How can a small helical protein grip a surface where greasy side chains lie among charges and exposed backbone groups? It must cover the nonpolar parts while replacing the hydrogen bonds that polar groups make with water. Here a 79-residue minibinder faces such a site on a DUF6036 domain-containing protein from Actinomycetes.

Target: MSLDDPLLDRTAIGDAFRRLGDRLARRGVVADLYIFGGAAMALAYDARRATRDIDAVFQPHGIVLDEARAVADELGLPHWWLNEQASAYVAPGGDATAPRVFDHPGLRVSAASPEHLLAMKVLAARRRDAEDIRFLVDHLGLSSAEQVLALCAEIFPEEEVPGRARLVLDDVFEDS

Starting binder: SKEEELKEKIEDFKEEYKKKLKDYKKVYKEEDELDDEEYEEKTNDFSKFMTKFKDMVLKYFPKISLDDFIYYQYLLRKN

Modelled complex:
Amino acid sequence: MSLDDPLLDRTAIGDAFRRLGDRLARRGVVADLYIFGGAAMALAYDARRATRDIDAVFQPHGIVLDEARAVADELGLPHWWLNEQASAYVAPGGDATAPRVFDHPGLRVSAASPEHLLAMKVLAARRRDAEDIRFLVDHLGLSSAEQVLALCAEIFPEEEVPGRARLVLDDVFEDS
Amino acid sequence: SKEEELKEKIEDFKEEYKKKLKDYKKVYKEEDELDDEEYEEKTNDFSKFMTKFKDMVLKYFPKISLDDFIYYQYLLRKN
């Protein structure tokens, strides 16, 4: 079964964020979200048509989770359409160039910069991210695996690069 | 100071975090092979741990900014 078909295009993400923002505003809350992964690729850089879910880190935590589940019920989305489980891949030094991609009285959303997205995807080392990595490398004007690894070391100075990451980078640069 | 106390508490979480993160990363790499229900089940243990950690940080800094929370979460990995 092809359950991997993307569910959330740019319009669907915008509608989900608007509904979430409306709900948060009615509770007197303004939430901050920092998104990455496929959603950031789609919404900030037009590098994907759609994404399966929205990888994020956010505050306030509990209220956002509650209202996101309500939005999922309204729109027929999976309960984890907005999730923070991949937050382990977020860099500690902040992301000063992260663009604002959605702004609402109850919800402010920023997306990871191309540099941070690239570093995160390389360290996650998933084969399915190879096309995103190619896009980001081209977008940033990087021409070698060594340049990418140097960027990873700058953004994540205390992380070891998995062996799989080198295999993904070798594939990205081998046909150039 | 509250920050020094928090950093000491974070040290207590580090070993469990590292173990759970390793398991989580394995499931994350296989996400495409799992349906939503199966993925949620396999990641639930990590989610519960991170909720416990977040609750602890909020006890020290109830109005913590997103950037500051990300920093304290990073300290779980730092040696």

Every structure, gain, loss and neutral result below is computed, not measured. Each variant is built on and compared with the current lead, initially the starting binder.

What happens with Lys54 to Tyr and Leu66 to Gly? Lys54, in helix 2, touches target His61 and pairs with Glu84. Leu66, in helix 3, nestles against target Asp32, Tyr34, Val57 and Phe58.

Prediction: The variant ranks lower and cannot be placed reliably on the target. Losing either the salt bridge or leucine's nonpolar contacts could be responsible.

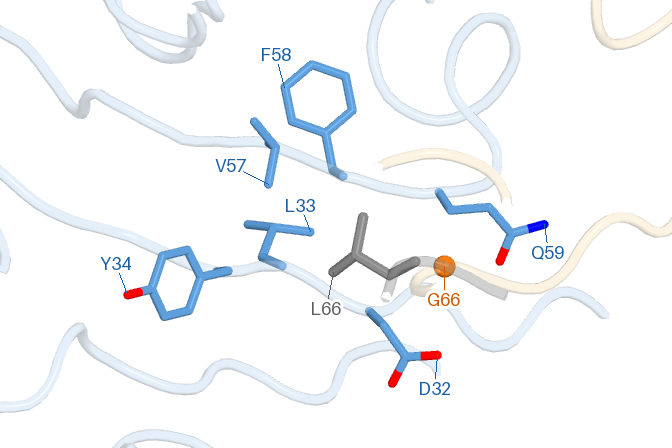
Leu66 to Gly (old side chain gray, new orange), with target residues including Tyr34, Val57 and Phe58 in blue. Here and below, any dashes link polar atoms that lie close in one sampled model; the discussion ignores those that don't recur across predictions.

How does Thr43 to Leu fare? This helix 2 threonine hydrogen-bonds to target Gln85.

Prediction: Computed binding is about the same. Leucine only grazes Gln85, so the hydrogen bond seems dispensable.

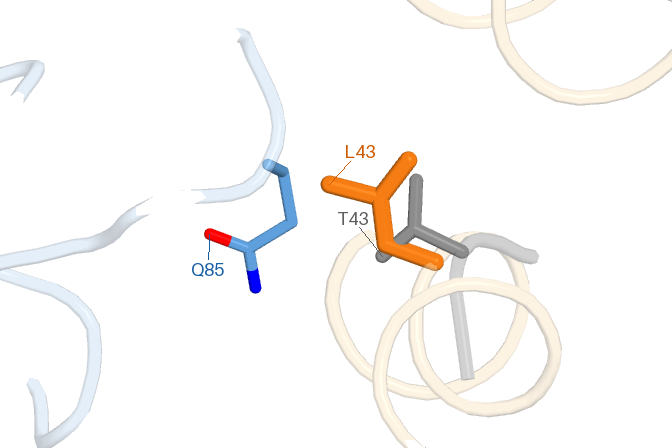
Thr43 to Leu beside target Gln85.

What about Leu66 to Gln alone, where leucine lies against the target strands carrying Tyr34 and Val57?

Prediction: This is computed to be unfavorable, and the binder's placement is uncertain. A polar amide probably suits this largely hydrophobic patch poorly.

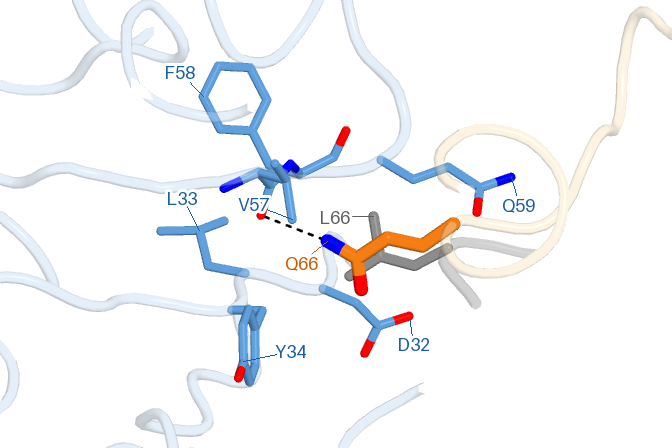
Leu66 to Gln near target Tyr34, Val57 and Phe58.

And Leu66 to His with Gln73 to His? Leu66 covers that same patch, while Gln73, further along helix 3, hydrogen-bonds to the side chain and backbone of target Ser87.

Prediction: A large predicted loss follows, with no dependable bound arrangement. All three Leu66 replacements fit a need for nonpolar bulk, though the change at 73 may contribute here.

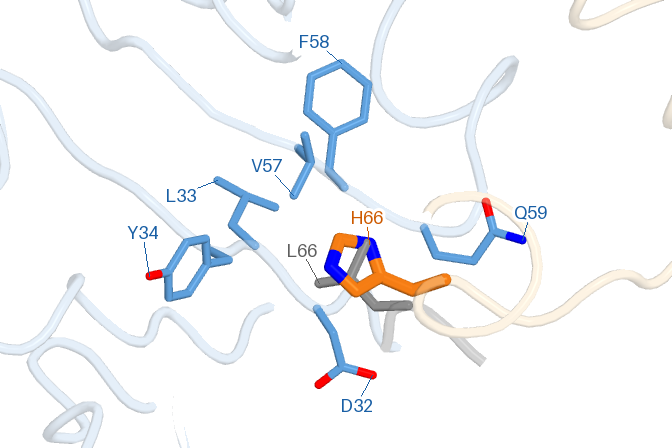
Leu66 to His near target Tyr34, Val57 and Phe58.

What does Tyr24 to Asn do? The helix 1 tyrosine rests against target Gln85 and Ala86 and hydrogen-bonds to their backbone.

Prediction: This variant ranks far higher and becomes the current lead. Asn24 bonds to both the backbone and side chain of Gln85, suggesting that a compact amide fits this loop better than a bulky ring. Elsewhere, binder Arg77 gains contact with target Ala88, while binder Asp36 leaves target Arg52 and Trp80.

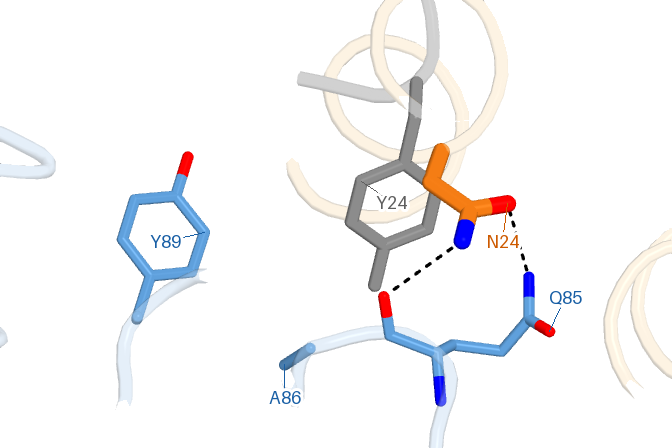
Tyr24 to Asn with target Gln85, Ala86 and Tyr89.

How do Leu34 to Tyr and Ser47 to Tyr compare? Loop residue Leu34 brushes target Met1 and Leu3, and Ser47, in helix 2, skims target His61, Leu65 and Glu84.

Prediction: The modelled interface deteriorates sharply. Tyr34 finds no stable partner, while Tyr47 meets target Asn83 and Glu84. Hydrogen bonds to target Gln59 and Val90 disappear, so the ring at 47 may displace the binder, although its effect is not isolated.

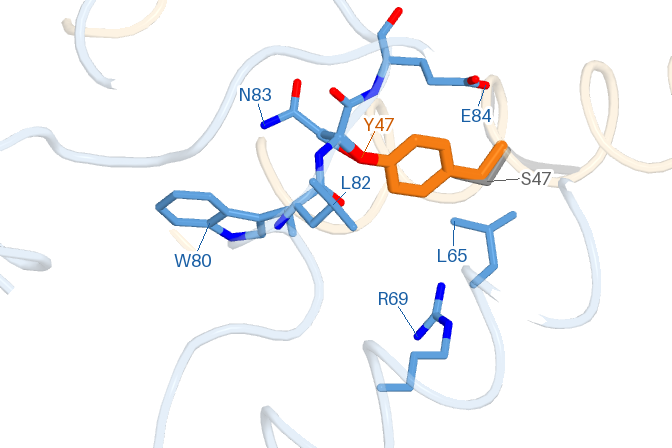
Ser47 to Tyr with target Leu65, Trp80, Asn83 and Glu84.

What comes of Lys29 to Glu with Ser47 to Ile? The backbone of Lys29, in helix 1, bonds to target Arg128, and Ser47 has only its glancing contacts.

Prediction: Computed binding goes down steeply. Glu29 forms a salt bridge with target Arg164, but Ile47 hardly reaches target Asn83, and binder Asn24 loses its bond to the target's Gln85 side chain. Both variants that enlarge Ser47 fare badly, hinting at limited room, but each carries a second substitution.

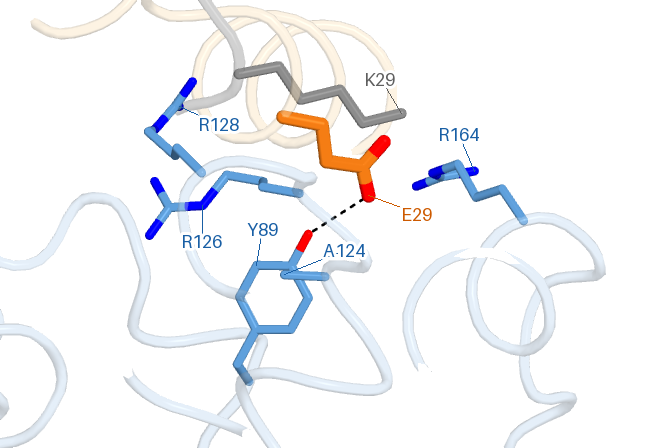
Lys29 to Glu among target Arg126, Arg128 and Arg164.

What about Asn44 to Gln and Met50 to Thr, both in helix 2? Asn44 hydrogen-bonds to target Arg69, and Met50 leans on target Glu84.

Prediction: The pair ranks lower. Gln44 keeps only faint contact with Arg69, and Thr50 touches target His61 instead of Glu84. Side-chain length may matter at either position.

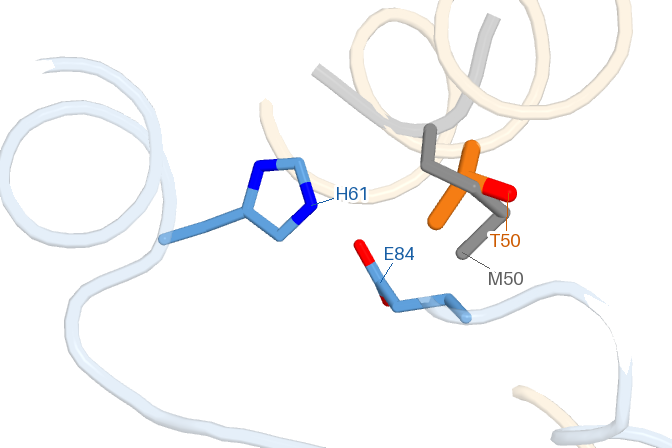
Met50 to Thr with target His61 and Glu84.

How does Tyr17 to Met turn out? This helix 1 tyrosine just reaches target Ala88.

Prediction: The result is a predicted loss. Met17 has no lasting target contact, and helix 3 trades hydrogen bonds to target Glu158 and Val90 for one to Ser87. The tyrosine's own slight contact does not explain the outcome.

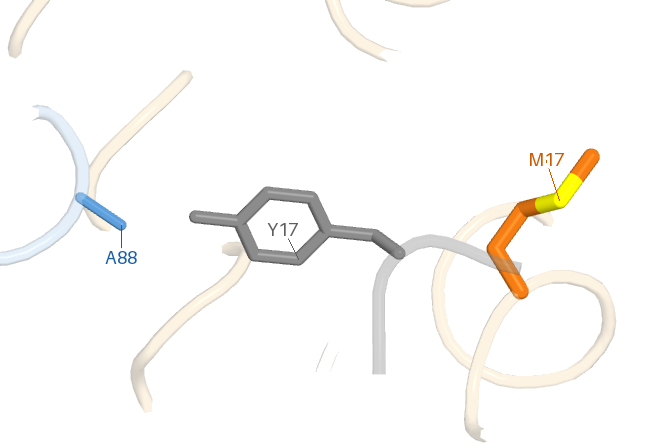
Tyr17 to Met near target Ala88.

What is the effect of Tyr71 to Phe? The tyrosine, in helix 3, lightly touches target Pro92.

Prediction: The ranking is essentially unchanged. Phenylalanine keeps that light touch, so the hydroxyl appears to add little. The current lead retains Tyr71.

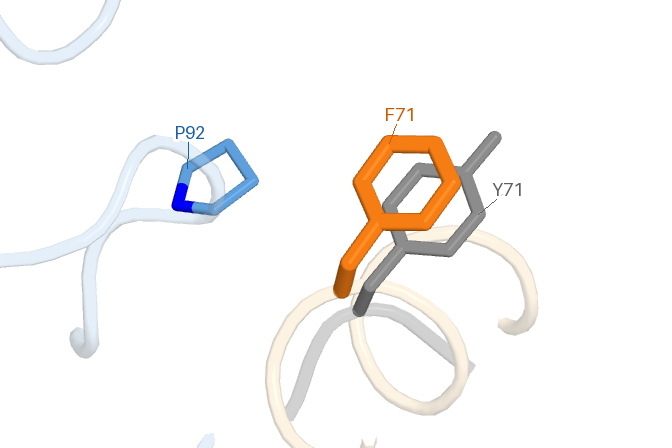
Tyr71 to Phe beside target Pro92.

What follows from Lys29 to Met with Tyr39 to Ile? Lys29 has its backbone bond to target Arg128, while Tyr39, in helix 2, bonds to target Asp53 and lies against Trp80.

Prediction: The modelled interface improves, and both substitutions join Asn24 in the current lead. Met29 settles against target Arg126, and Ile39 keeps the Trp80 contact without the Asp53 bond. Removing a positive charge near arginines may help, but the two effects cannot be separated.

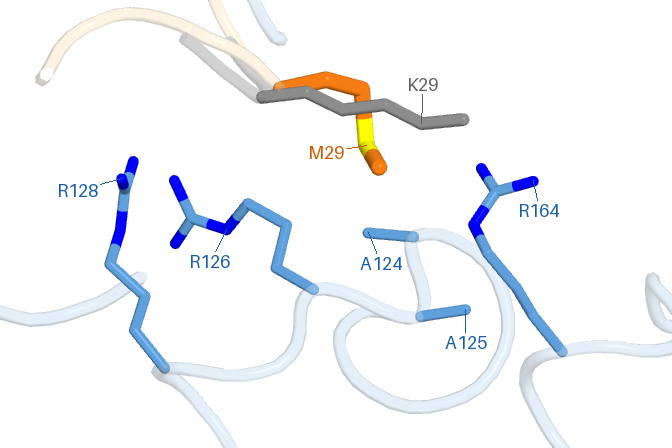
Lys29 to Met among target Arg126, Arg128 and Arg164.

How do Phe46 to Arg and Thr51 to Tyr fare? In helix 2, Phe46 rests on target Glu84 and Gln85, and Thr51 hydrogen-bonds to target His61.

Prediction: They are computed to be strongly unfavorable, leaving no trustworthy model of the complex. Burying a charge at 46 or crowding at 51 are possible causes.

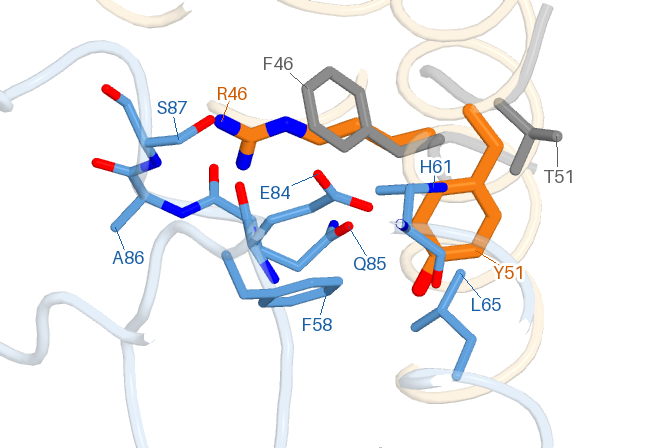
Phe46 to Arg and Thr51 to Tyr, overlaid on the earlier design's pose, with target His61, Glu84 and Gln85.

What about Tyr28 to Asp with Ser65 to Gln? Tyr28, in helix 1, contacts target Ala86, Tyr89, Ala124 and Arg126, with hydrogen bonds to Arg126 and Arg128. Loop residue Ser65 grazes target Gln59.

Prediction: Computed binding holds roughly level, and the current lead stays. Asp28 merely brushes Arg128, as Gln65 does Gln59. The contacts do not explain this tolerance, though attraction between aspartate and the nearby arginines might offset the missing ring.

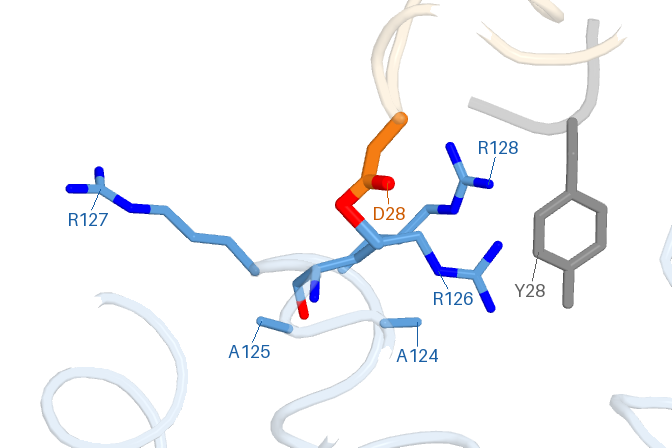
Tyr28 to Asp, with the old binder overlaid on the new pose, near target Ala124, Arg126 and Arg128.

And Tyr28 to Leu with Phe46 to Met? The tyrosine spans the target loops bearing Ala86 and Arg126, and the phenylalanine covers target Glu84 and Gln85.

Prediction: This combination ranks lower. Leu28 retains the Ala86 contact and a backbone bond to target Arg128, while Met46 has no consistent partner. Since Tyr28 can be replaced in the preceding variant, losing Phe46 is a plausible but unproven cause.

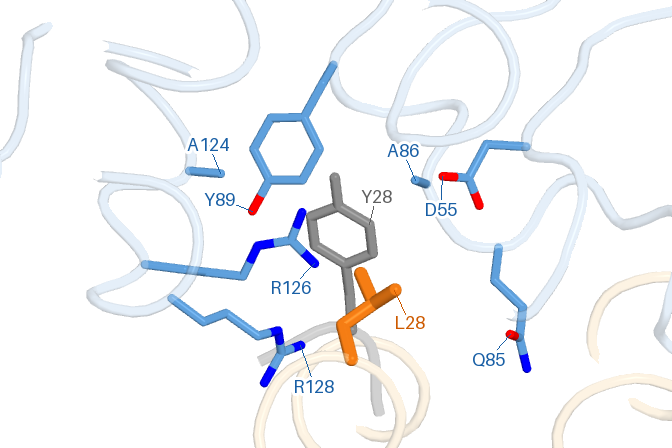
Tyr28 to Leu with target Ala86, Tyr89, Arg126 and Arg128.

What happens with Lys54 to Glu and Ile64 to Phe? Lys54 touches target His61, pairs with Glu84 and now bonds to the Phe58 backbone. The backbone of loop residue Ile64 bonds to target Gln59.

Prediction: Computed binding goes up, and both substitutions are kept. Glu54 sits against target Pro60 and His61 and hydrogen-bonds to the backbone of His61 and Gly62, while Phe64 lies against Gln59. A carboxylate suits exposed backbone NH groups at the start of a helix, which may outweigh the lost salt bridge, although the new ring could also account for the gain.

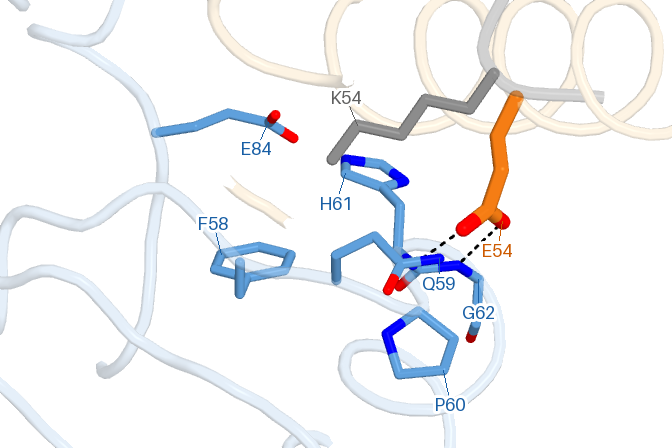
Lys54 to Glu with target Pro60, His61, Gly62 and Glu84.

Which design ranks highest overall? It carries Tyr24 to Asn, Lys29 to Met, Tyr39 to Ile, Lys54 to Glu and Ile64 to Phe, and ranks far above the start, with a confidently modelled interface.

Final binder: SKEEELKEKIEDFKEEYKKKLKDNKKVYMEEDELDDEEIEEKTNDFSKFMTKFEDMVLKYFPKFSLDDFIYYQYLLRKN

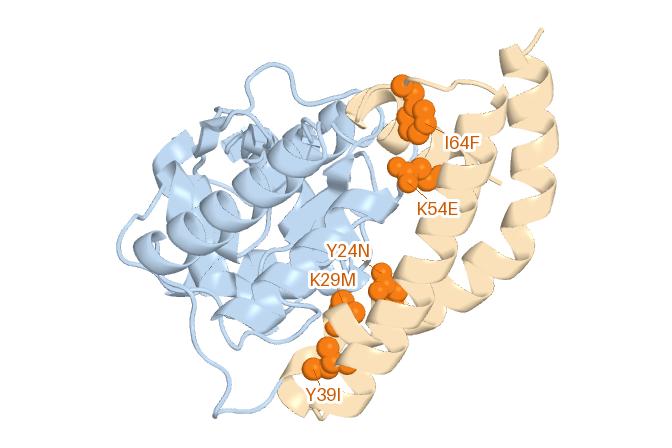
The whole final complex, with the target pale blue, the binder pale orange and side chains that differ from the start as orange spheres.

What does this target want from a binder? The predictions most clearly favor nonpolar leucine at binder position 66, against target Tyr34, Val57 and Phe58, and a compact amide at 24, bonding to the target's Gln85 loop. With evidence only from pairs, they also favor methionine at 29 by target Arg126, isoleucine at 39 on target Trp80, glutamate at 54 facing the target's His61 and Gly62 backbone, and phenylalanine at 64 against target Gln59.

The predictions disfavor polar or tiny replacements for binder Leu66, and methionine in place of Tyr17. Less certainly, they favor keeping the binder's Ser47 small and preserving Asn44, Phe46, Met50 and Thr51 along helix 2. Binder positions 43 and 71 tolerate the nonpolar substitutions tried, and even the well-connected Tyr28 is replaceable in one pairing, so extensive contact alone does not make a residue essential.